Interviewer: What surface of the target does this binder cover?

Designer: It covers exposed strands, neighbouring loops and part of a helix on a bacterial aminoglycoside phosphotransferase domain-containing protein. The structures and binding outcomes here are all computer predictions, with nothing measured.

Interviewer: These are the sequences, beginning with the target: MDRADREIAMLETLAAKGLPTVAVVGKTTVHGQPAIIFERCSGSSADIVRNRSVIDDRLLNEASVASLSRIRAVMLETPIAVGRLNLLIRPDGAVVLSDPEGVWEGRPPPQDQVALIDLLLAAAQAKLGRS

The starting binder, a 73-residue miniprotein: MVEEIELELIREGEVTLLAFDYKGKPLVLPLTEYDNYFATATFDEDGNLIIDIEDKDGNPLARVKAINYKPPQ

A model of the two together, with the target as the first chain:
Amino acid sequence: MDRADREIAMLETLAAKGLPTVAVVGKTTVHGQPAIIFERCSGSSADIVRNRSVIDDRLLNEASVASLSRIRAVMLETPIAVGRLNLLIRPDGAVVLSDPEGVWEGRPPPQDQVALIDLLLAAAQAKLGRS
Amino acid sequence: MVEEIELELIREGEVTLLAFDYKGKPLVLPLTEYDNYFATATFDEDGNLIIDIEDKDGNPLARVKAINYKPPQ
Repeated sequence: MDRADREIAMLETLAAKGLPTVAVVGKTTVHGQPAIIFERCSGSSADIVRNRSVIDDRLLNEASVASLSRIRAVMLETPIAVGRLNLLIRPDGAVVLSDPEGVWEGRPPPQDQVALIDLLLAAAQAKLGRS
Repeated sequence: MVEEIELELIREGEVTLLAFDYKGKPLVLPLTEYDNYFATATFDEDGNLIIDIEDKDGNPLARVKAINYKPPQ
């Protein structure tokens, strides 16, 4: 099982728990190196969060609220943790997990992962006038 | 069996030829803003090659992640 297969398997594990995950379009190689083709998202949490503040809310909407709420609930209730919480935002505003760097079933998410989810959720709610 | 796709770069920096299967089609994409598709290539901090593809209207289309990519010699 190559590293692309391992990443795909981790995303499948997360999806099986009910987490929204970036869609895998296919698997390929680039100059003999394993490669994954993903859906292209409009942005990431890394693009819009700086110094623990949301600096750009243009991508956030009602779909973000729904998906972030689901991510929070599933991660806490399962429980399940990822090695790195990488969140992408689809063109429709839905938030999905990507590039998890590890999956630990039966472990609660670290506080910094929950804090990131809560930060984005609060920003999305504020944008929608729901402070 | 996984089909291999060669990445070719034209040295002028303006055009990158990318060939891979996308939704069952072989795709050869020049890295320009004026063709039917536009693609950009970057390296992330983990050494993966990230190729982001847009359609002619600027809509996001696909991302290719080549894991721990090493350029050919």

How do they meet?

Designer: The binder's sixth strand and the loop after it pair through backbone hydrogen bonds with the target's P34, I36 and F38. Its fifth strand forms salt bridges with the target's R40.

Interviewer: What does I67F do, in the loop after the sixth strand?

Designer: This variant is expected to be a stronger binder and becomes the running best. Isoleucine packs against the target's R3 and A4 and hydrogen-bonds to the P34 backbone. Phenylalanine keeps all that and adds packing on E7, P34 and I36, so its broad ring probably fills the space between helix and strand better.

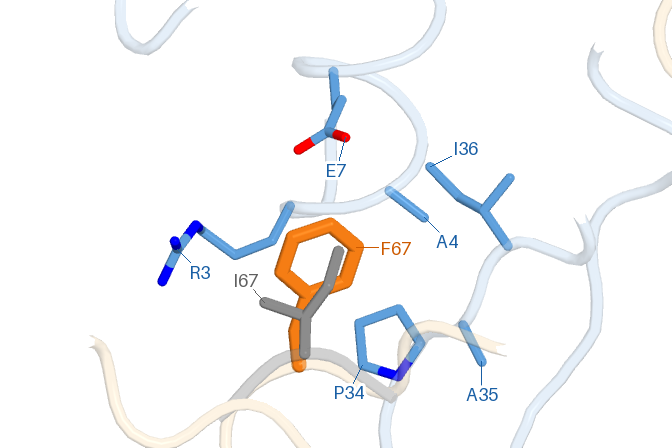
I67F beside target R3, A4, E7, P34 and I36, with the old side chain gray, the new one orange and target residues blue. Each close-up shows one of several predicted models, with close polar atoms joined by dashes; the discussion ignores those that don't recur across predictions.

Interviewer: And E54Q with V64A, on the fifth and sixth strands?

Designer: Expect a much weaker binder, with no reliable docked arrangement. In the running best, E54 forms a salt bridge with the target's R40, and V64 grazes its V30 and A35 through I37. Losing either the charge or the nonpolar bulk could be responsible.

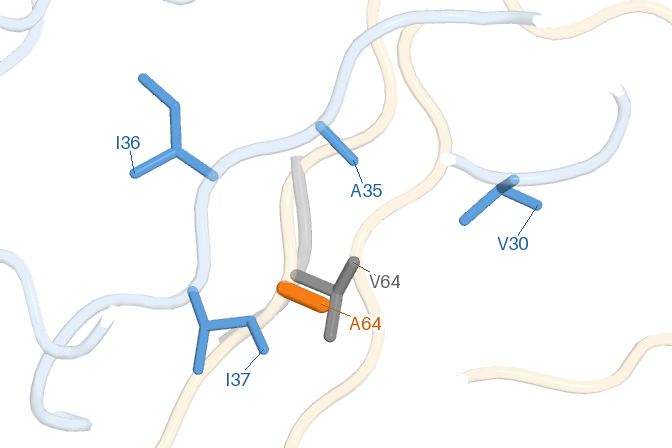
V64A near target V30, A35, I36 and I37.

Interviewer: What about A62L, on the sixth strand?

Designer: A stronger binder is predicted, and the swap is carried forward. Alanine only skims the target's I37 through R40, whereas leucine is long enough to pack on I37, a natural nonpolar partner. The binder's L61 also gains a backbone hydrogen bond with the target's R40.

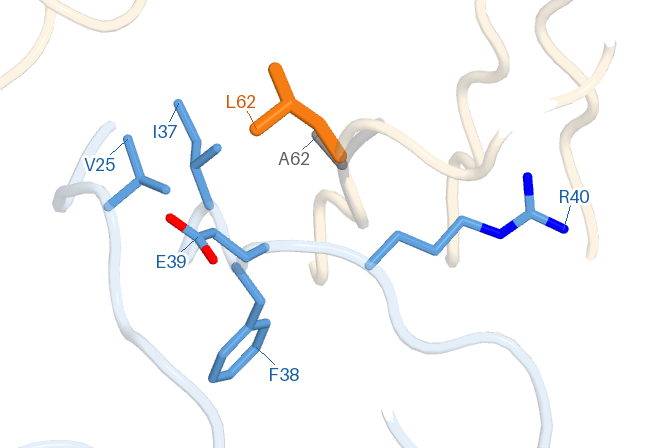
A62L with target V25, I37, F38 and R40.

Interviewer: Along that strand, K65V?

Designer: Predicted binding is about the same, so the running best stands. Lysine forms salt bridges with the target's E7 and D99. Valine gives those up but keeps the backbone bond to I36 and the packing on F38, suggesting that the charge adds little overall.

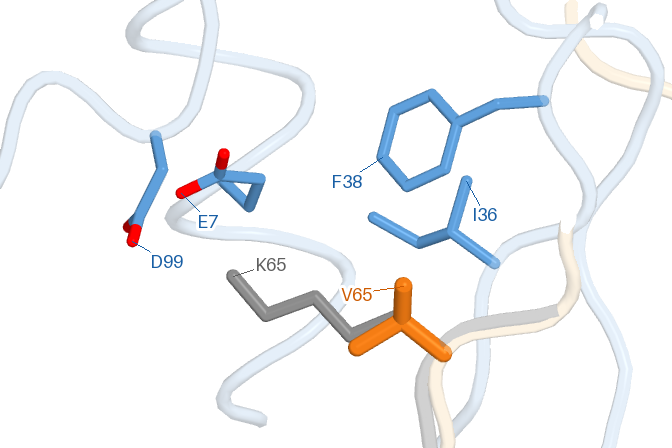
K65V among target E7, I36, F38 and D99.

Interviewer: How do D52E and A66M fare, on the fifth and sixth strands?

Designer: The pair is expected to make a weaker binder. Glutamate preserves aspartate's packing and salt bridge with the target's R40, and methionine adds the target's A35 to alanine's contact with V30. The binder's I53 loses its backbone hydrogen bond to that arginine, but the contacts don't single out either swap.

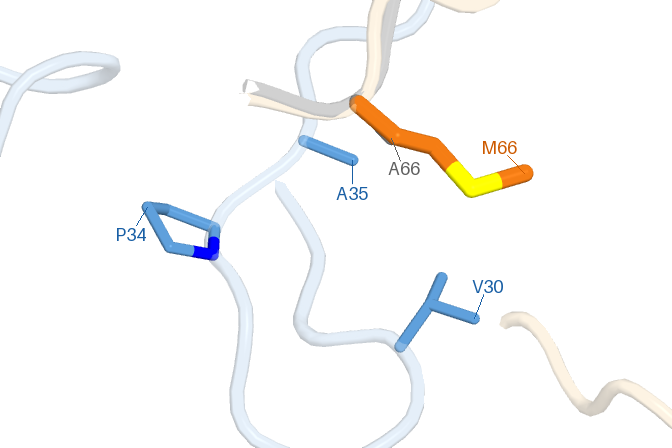
A66M beside target V30, P34 and A35.

Interviewer: What happens with L62G?

Designer: The prediction is a far weaker binder. Glycine has no side chain to pack on the target's I37, and the binder's I53 and L61 both lose their hydrogen bonds to the target's R40. Leucine probably steadies this stretch, while flexible glycine lets it loosen.

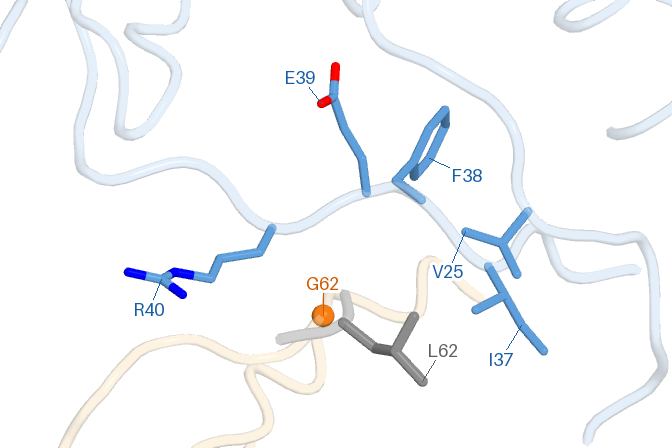
L62G with target V25, I37, F38 and R40.

Interviewer: Suppose K65V comes with E6P and F38P, both in binder loops?

Designer: Together they give what should be a stronger binder, the new running best. The binder's E6 only brushes the target's T28, its F38 has no lasting contact, and neither proline has one. V65 again keeps lysine's backbone bond and packing, while E54 loses its salt bridge to the target's R40. Since K65V alone changes little, loop stiffening by proline may help, but the contacts don't explain the gain.

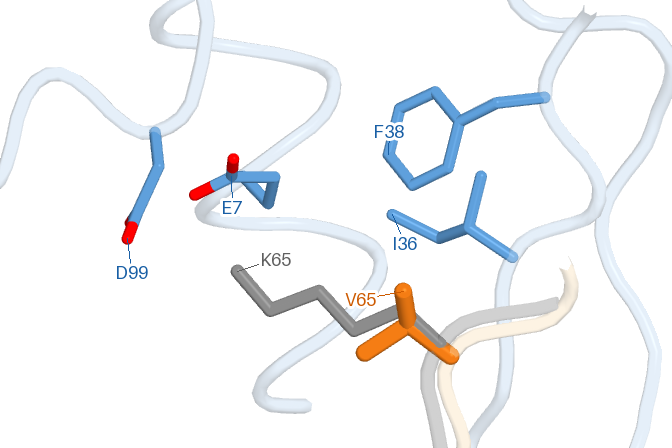
K65V with target E7, I36, F38 and D99.

Interviewer: And L29D, on the third strand?

Designer: That is expected to be a weaker binder. Leucine packs on the target's V30, and aspartate makes no stable contact. A short, charged side chain is probably a poor replacement beside a nonpolar one.

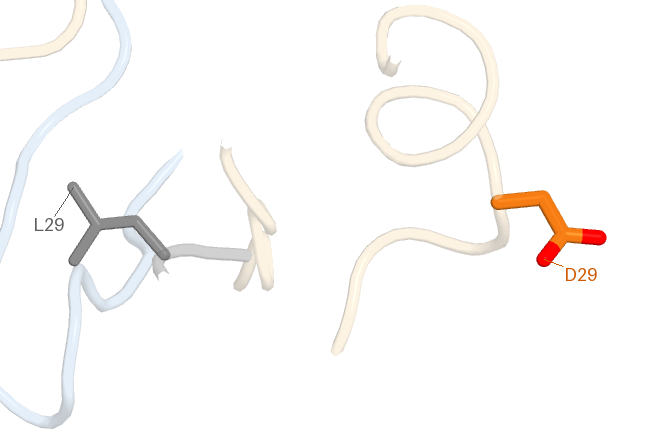
L29D, with the old binder overlaid on the new pose and no target residue near enough to draw.

Interviewer: What comes of D52E with L62D?

Designer: A much weaker binder is predicted, and no dependable pose emerges. In the running best, D52 pairs with the target's R40 and L62 packs on its I37. Putting a charge against that isoleucine is the likelier problem, since E52 keeps the salt bridge in the earlier variant, though neither swap is isolated.

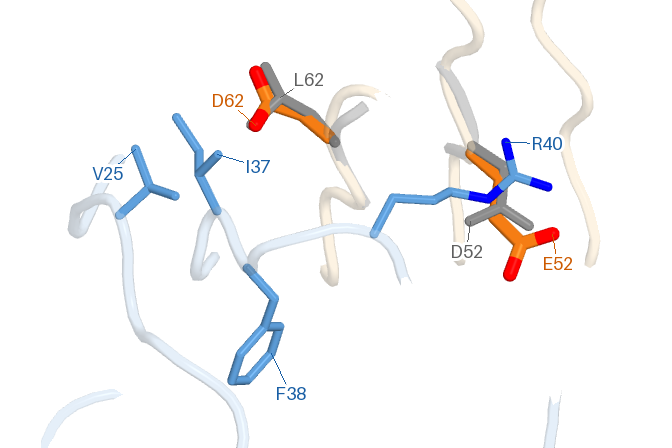
L62D and D52E with target V25, I37, F38 and R40.

Interviewer: How about L29A with P72T, near the binder's C-terminus?

Designer: This too is expected to be a far weaker binder, and it sits differently on the target. L29 packs on the target's V30 and P72 on its H31, and neither replacement holds a contact. Losing both supports may free that side of the interface.

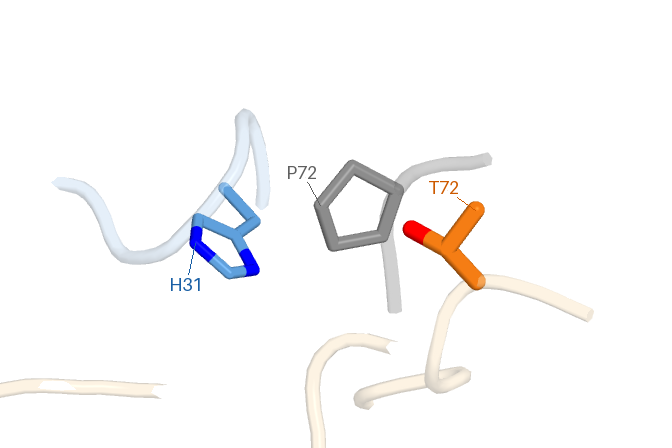
P72T beside target H31.

Interviewer: What about L62E, F67I and N68Y together?

Designer: They should make a much weaker binder, and the complex can't be modelled with confidence. The binder's N68 only grazes the target's Q33, but the other swaps remove the leucine on the target's I37 and the ring against its helix. Those losses are plausible causes, though tyrosine's part is unknown.

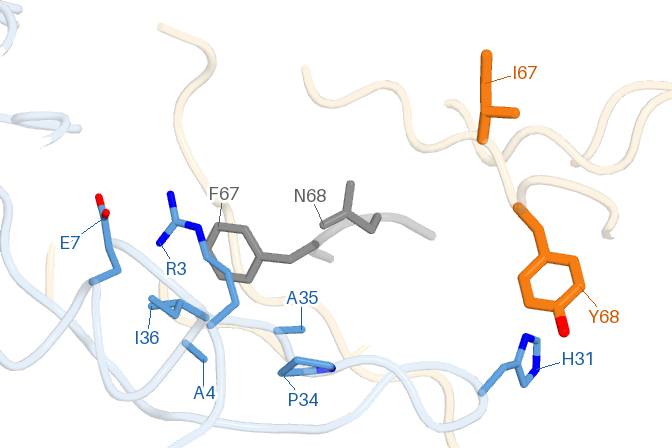
F67I and N68Y overlaid on the earlier pose, near target R3, A4, E7, H31, P34 and I36.

Interviewer: And V28L, on the third strand, with V65T?

Designer: Here a weaker binder is expected. The binder's V28 makes a backbone hydrogen bond to the target's H31, which leucine lacks. Threonine keeps valine's backbone bond to the target's I36 but stops packing on F38, perhaps because a hydroxyl suits that ring less than a methyl does. Either loss could matter.

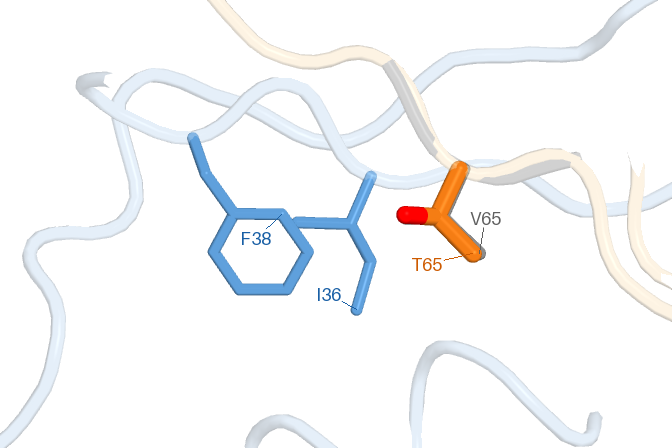
V65T beside target I36 and F38.

Interviewer: What do P30A, E54P and F67I do?

Designer: The variant is predicted to be a far weaker binder. Binder position 30 has no lasting contact either way, and P54 loses glutamate's faint touch on the target's R40. Isoleucine keeps the ring's contacts with the target's R3, A4 and P34 but misses E7 and I36. Proline may also disrupt the fifth strand, as it lacks a backbone NH.

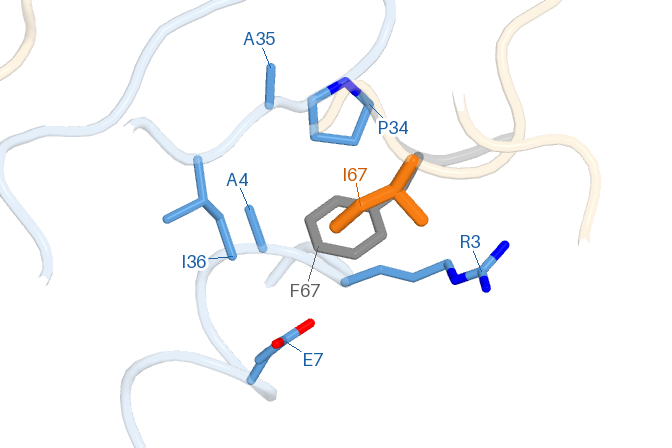
F67I with target R3, A4, E7, P34 and I36.

Interviewer: What of E33P, in a loop, with T42D, on the fourth strand?

Designer: This is expected to be a much stronger binder, and it becomes the running best. Neither position touches the target steadily, before or after. Elsewhere, the binder's I53 regains its bond to the target's R40, L62 packs on V25, and F67 on P34. The swaps may adjust the binder's own shape, but the contacts don't show how, or which matters.

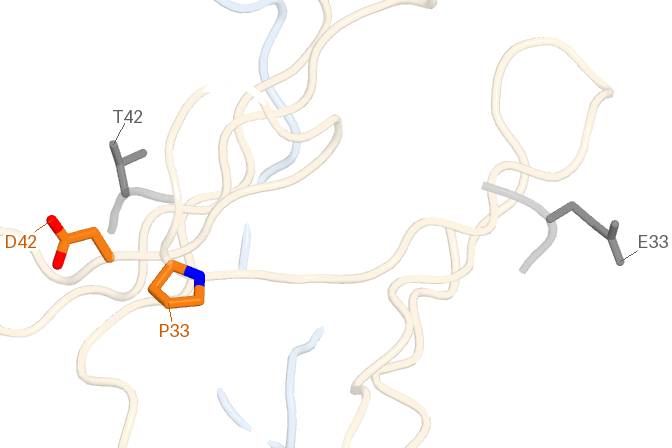
E33P and T42D, with the old binder overlaid on the new pose and no target residue close enough to draw.

Interviewer: And I53T, on the fifth strand?

Designer: Expect a far weaker binder. Threonine keeps isoleucine's backbone hydrogen bond to the target's R40, yet the binder's L62 loses the target's V25. The larger, nonpolar isoleucine may support the fold that positions that leucine.

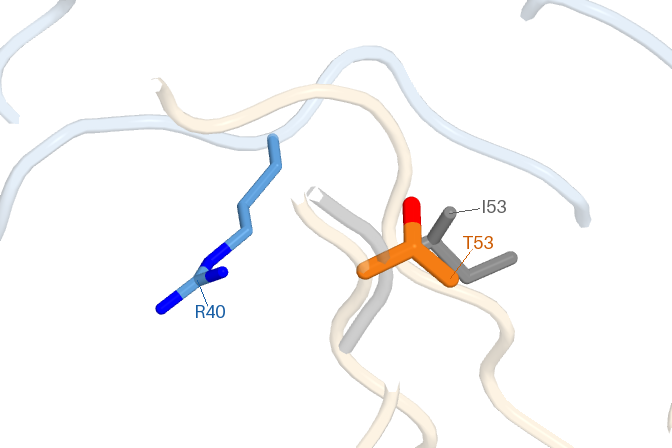
I53T beside target R40.

Interviewer: What about I5W, in the N-terminal loop, with V64F?

Designer: A much weaker binder is predicted. Tryptophan keeps isoleucine's backbone bonds to the target's K27 and T28 and its packing on V25 and I37, but loses G26. F64 packs on the target's I37, as valine does. The binder's Y22 and L62 both lose the target's V25, so the added bulk may crowd this patch.

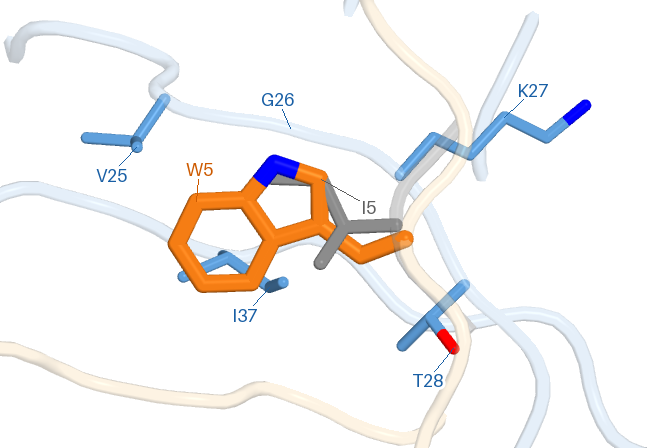
I5W with target V25, G26, K27, T28 and I37.

Interviewer: And I53D, L61E and N68R?

Designer: That variant is expected to be a far weaker binder, with no trustworthy pose. In the running best, I53 and L61 bond to the target's R40 through their backbones, and N68 brushes its Q33. Acids near an arginine might seem attractive, but replacing two nonpolar strand residues could unsettle the fold. No swap is isolated here.

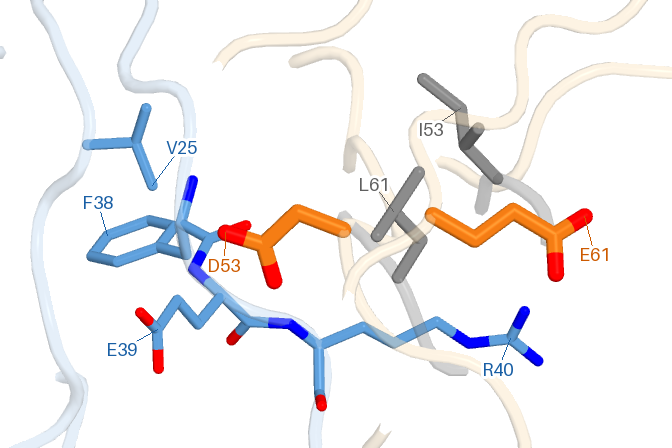
L61E and I53D overlaid on the earlier pose, near target V25, F38, E39 and R40.

Interviewer: Which design is best overall?

Designer: It carries E6P, E33P, F38P, T42D, A62L, K65V and I67F, and is expected to be a much stronger binder than the starting design, with a confidently modelled interface.

Its sequence is: MVEEIPLELIREGEVTLLAFDYKGKPLVLPLTPYDNYPATADFDEDGNLIIDIEDKDGNPLLRVVAFNYKPPQ

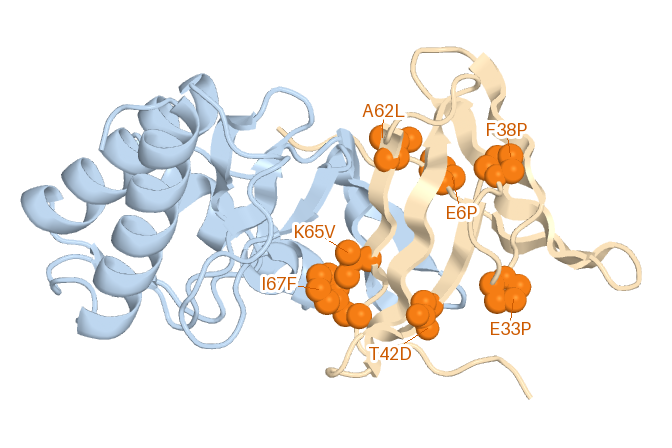
The whole final complex, with the target pale blue, the binder pale orange and the side chains that differ from the start as orange spheres.

Interviewer: So what does this target want from a binder?

Designer: The predictions favor backbone pairing along the target's P34, I36, F38 and R40, backed by well-fitted nonpolar side chains. The clearest preferences are leucine at binder position 62, against the target's V25 and I37, and phenylalanine at 67, between its helix and strand. They also favor isoleucine at binder position 53 and leucine at 29. At 65, valine serves about as well as lysine against the target's F38.

With less certainty, they favor keeping the binder's I5 and V64 on the target's I37, D52 by its R40, and P72 on its H31. The loop prolines and D42 come in helpful combinations without touching the target, so their separate value is unknown. The predictions argue against glycine at binder position 62, polar or charged replacements for the nonpolar strand residues, and bulky rings placed at 5 and 64 together.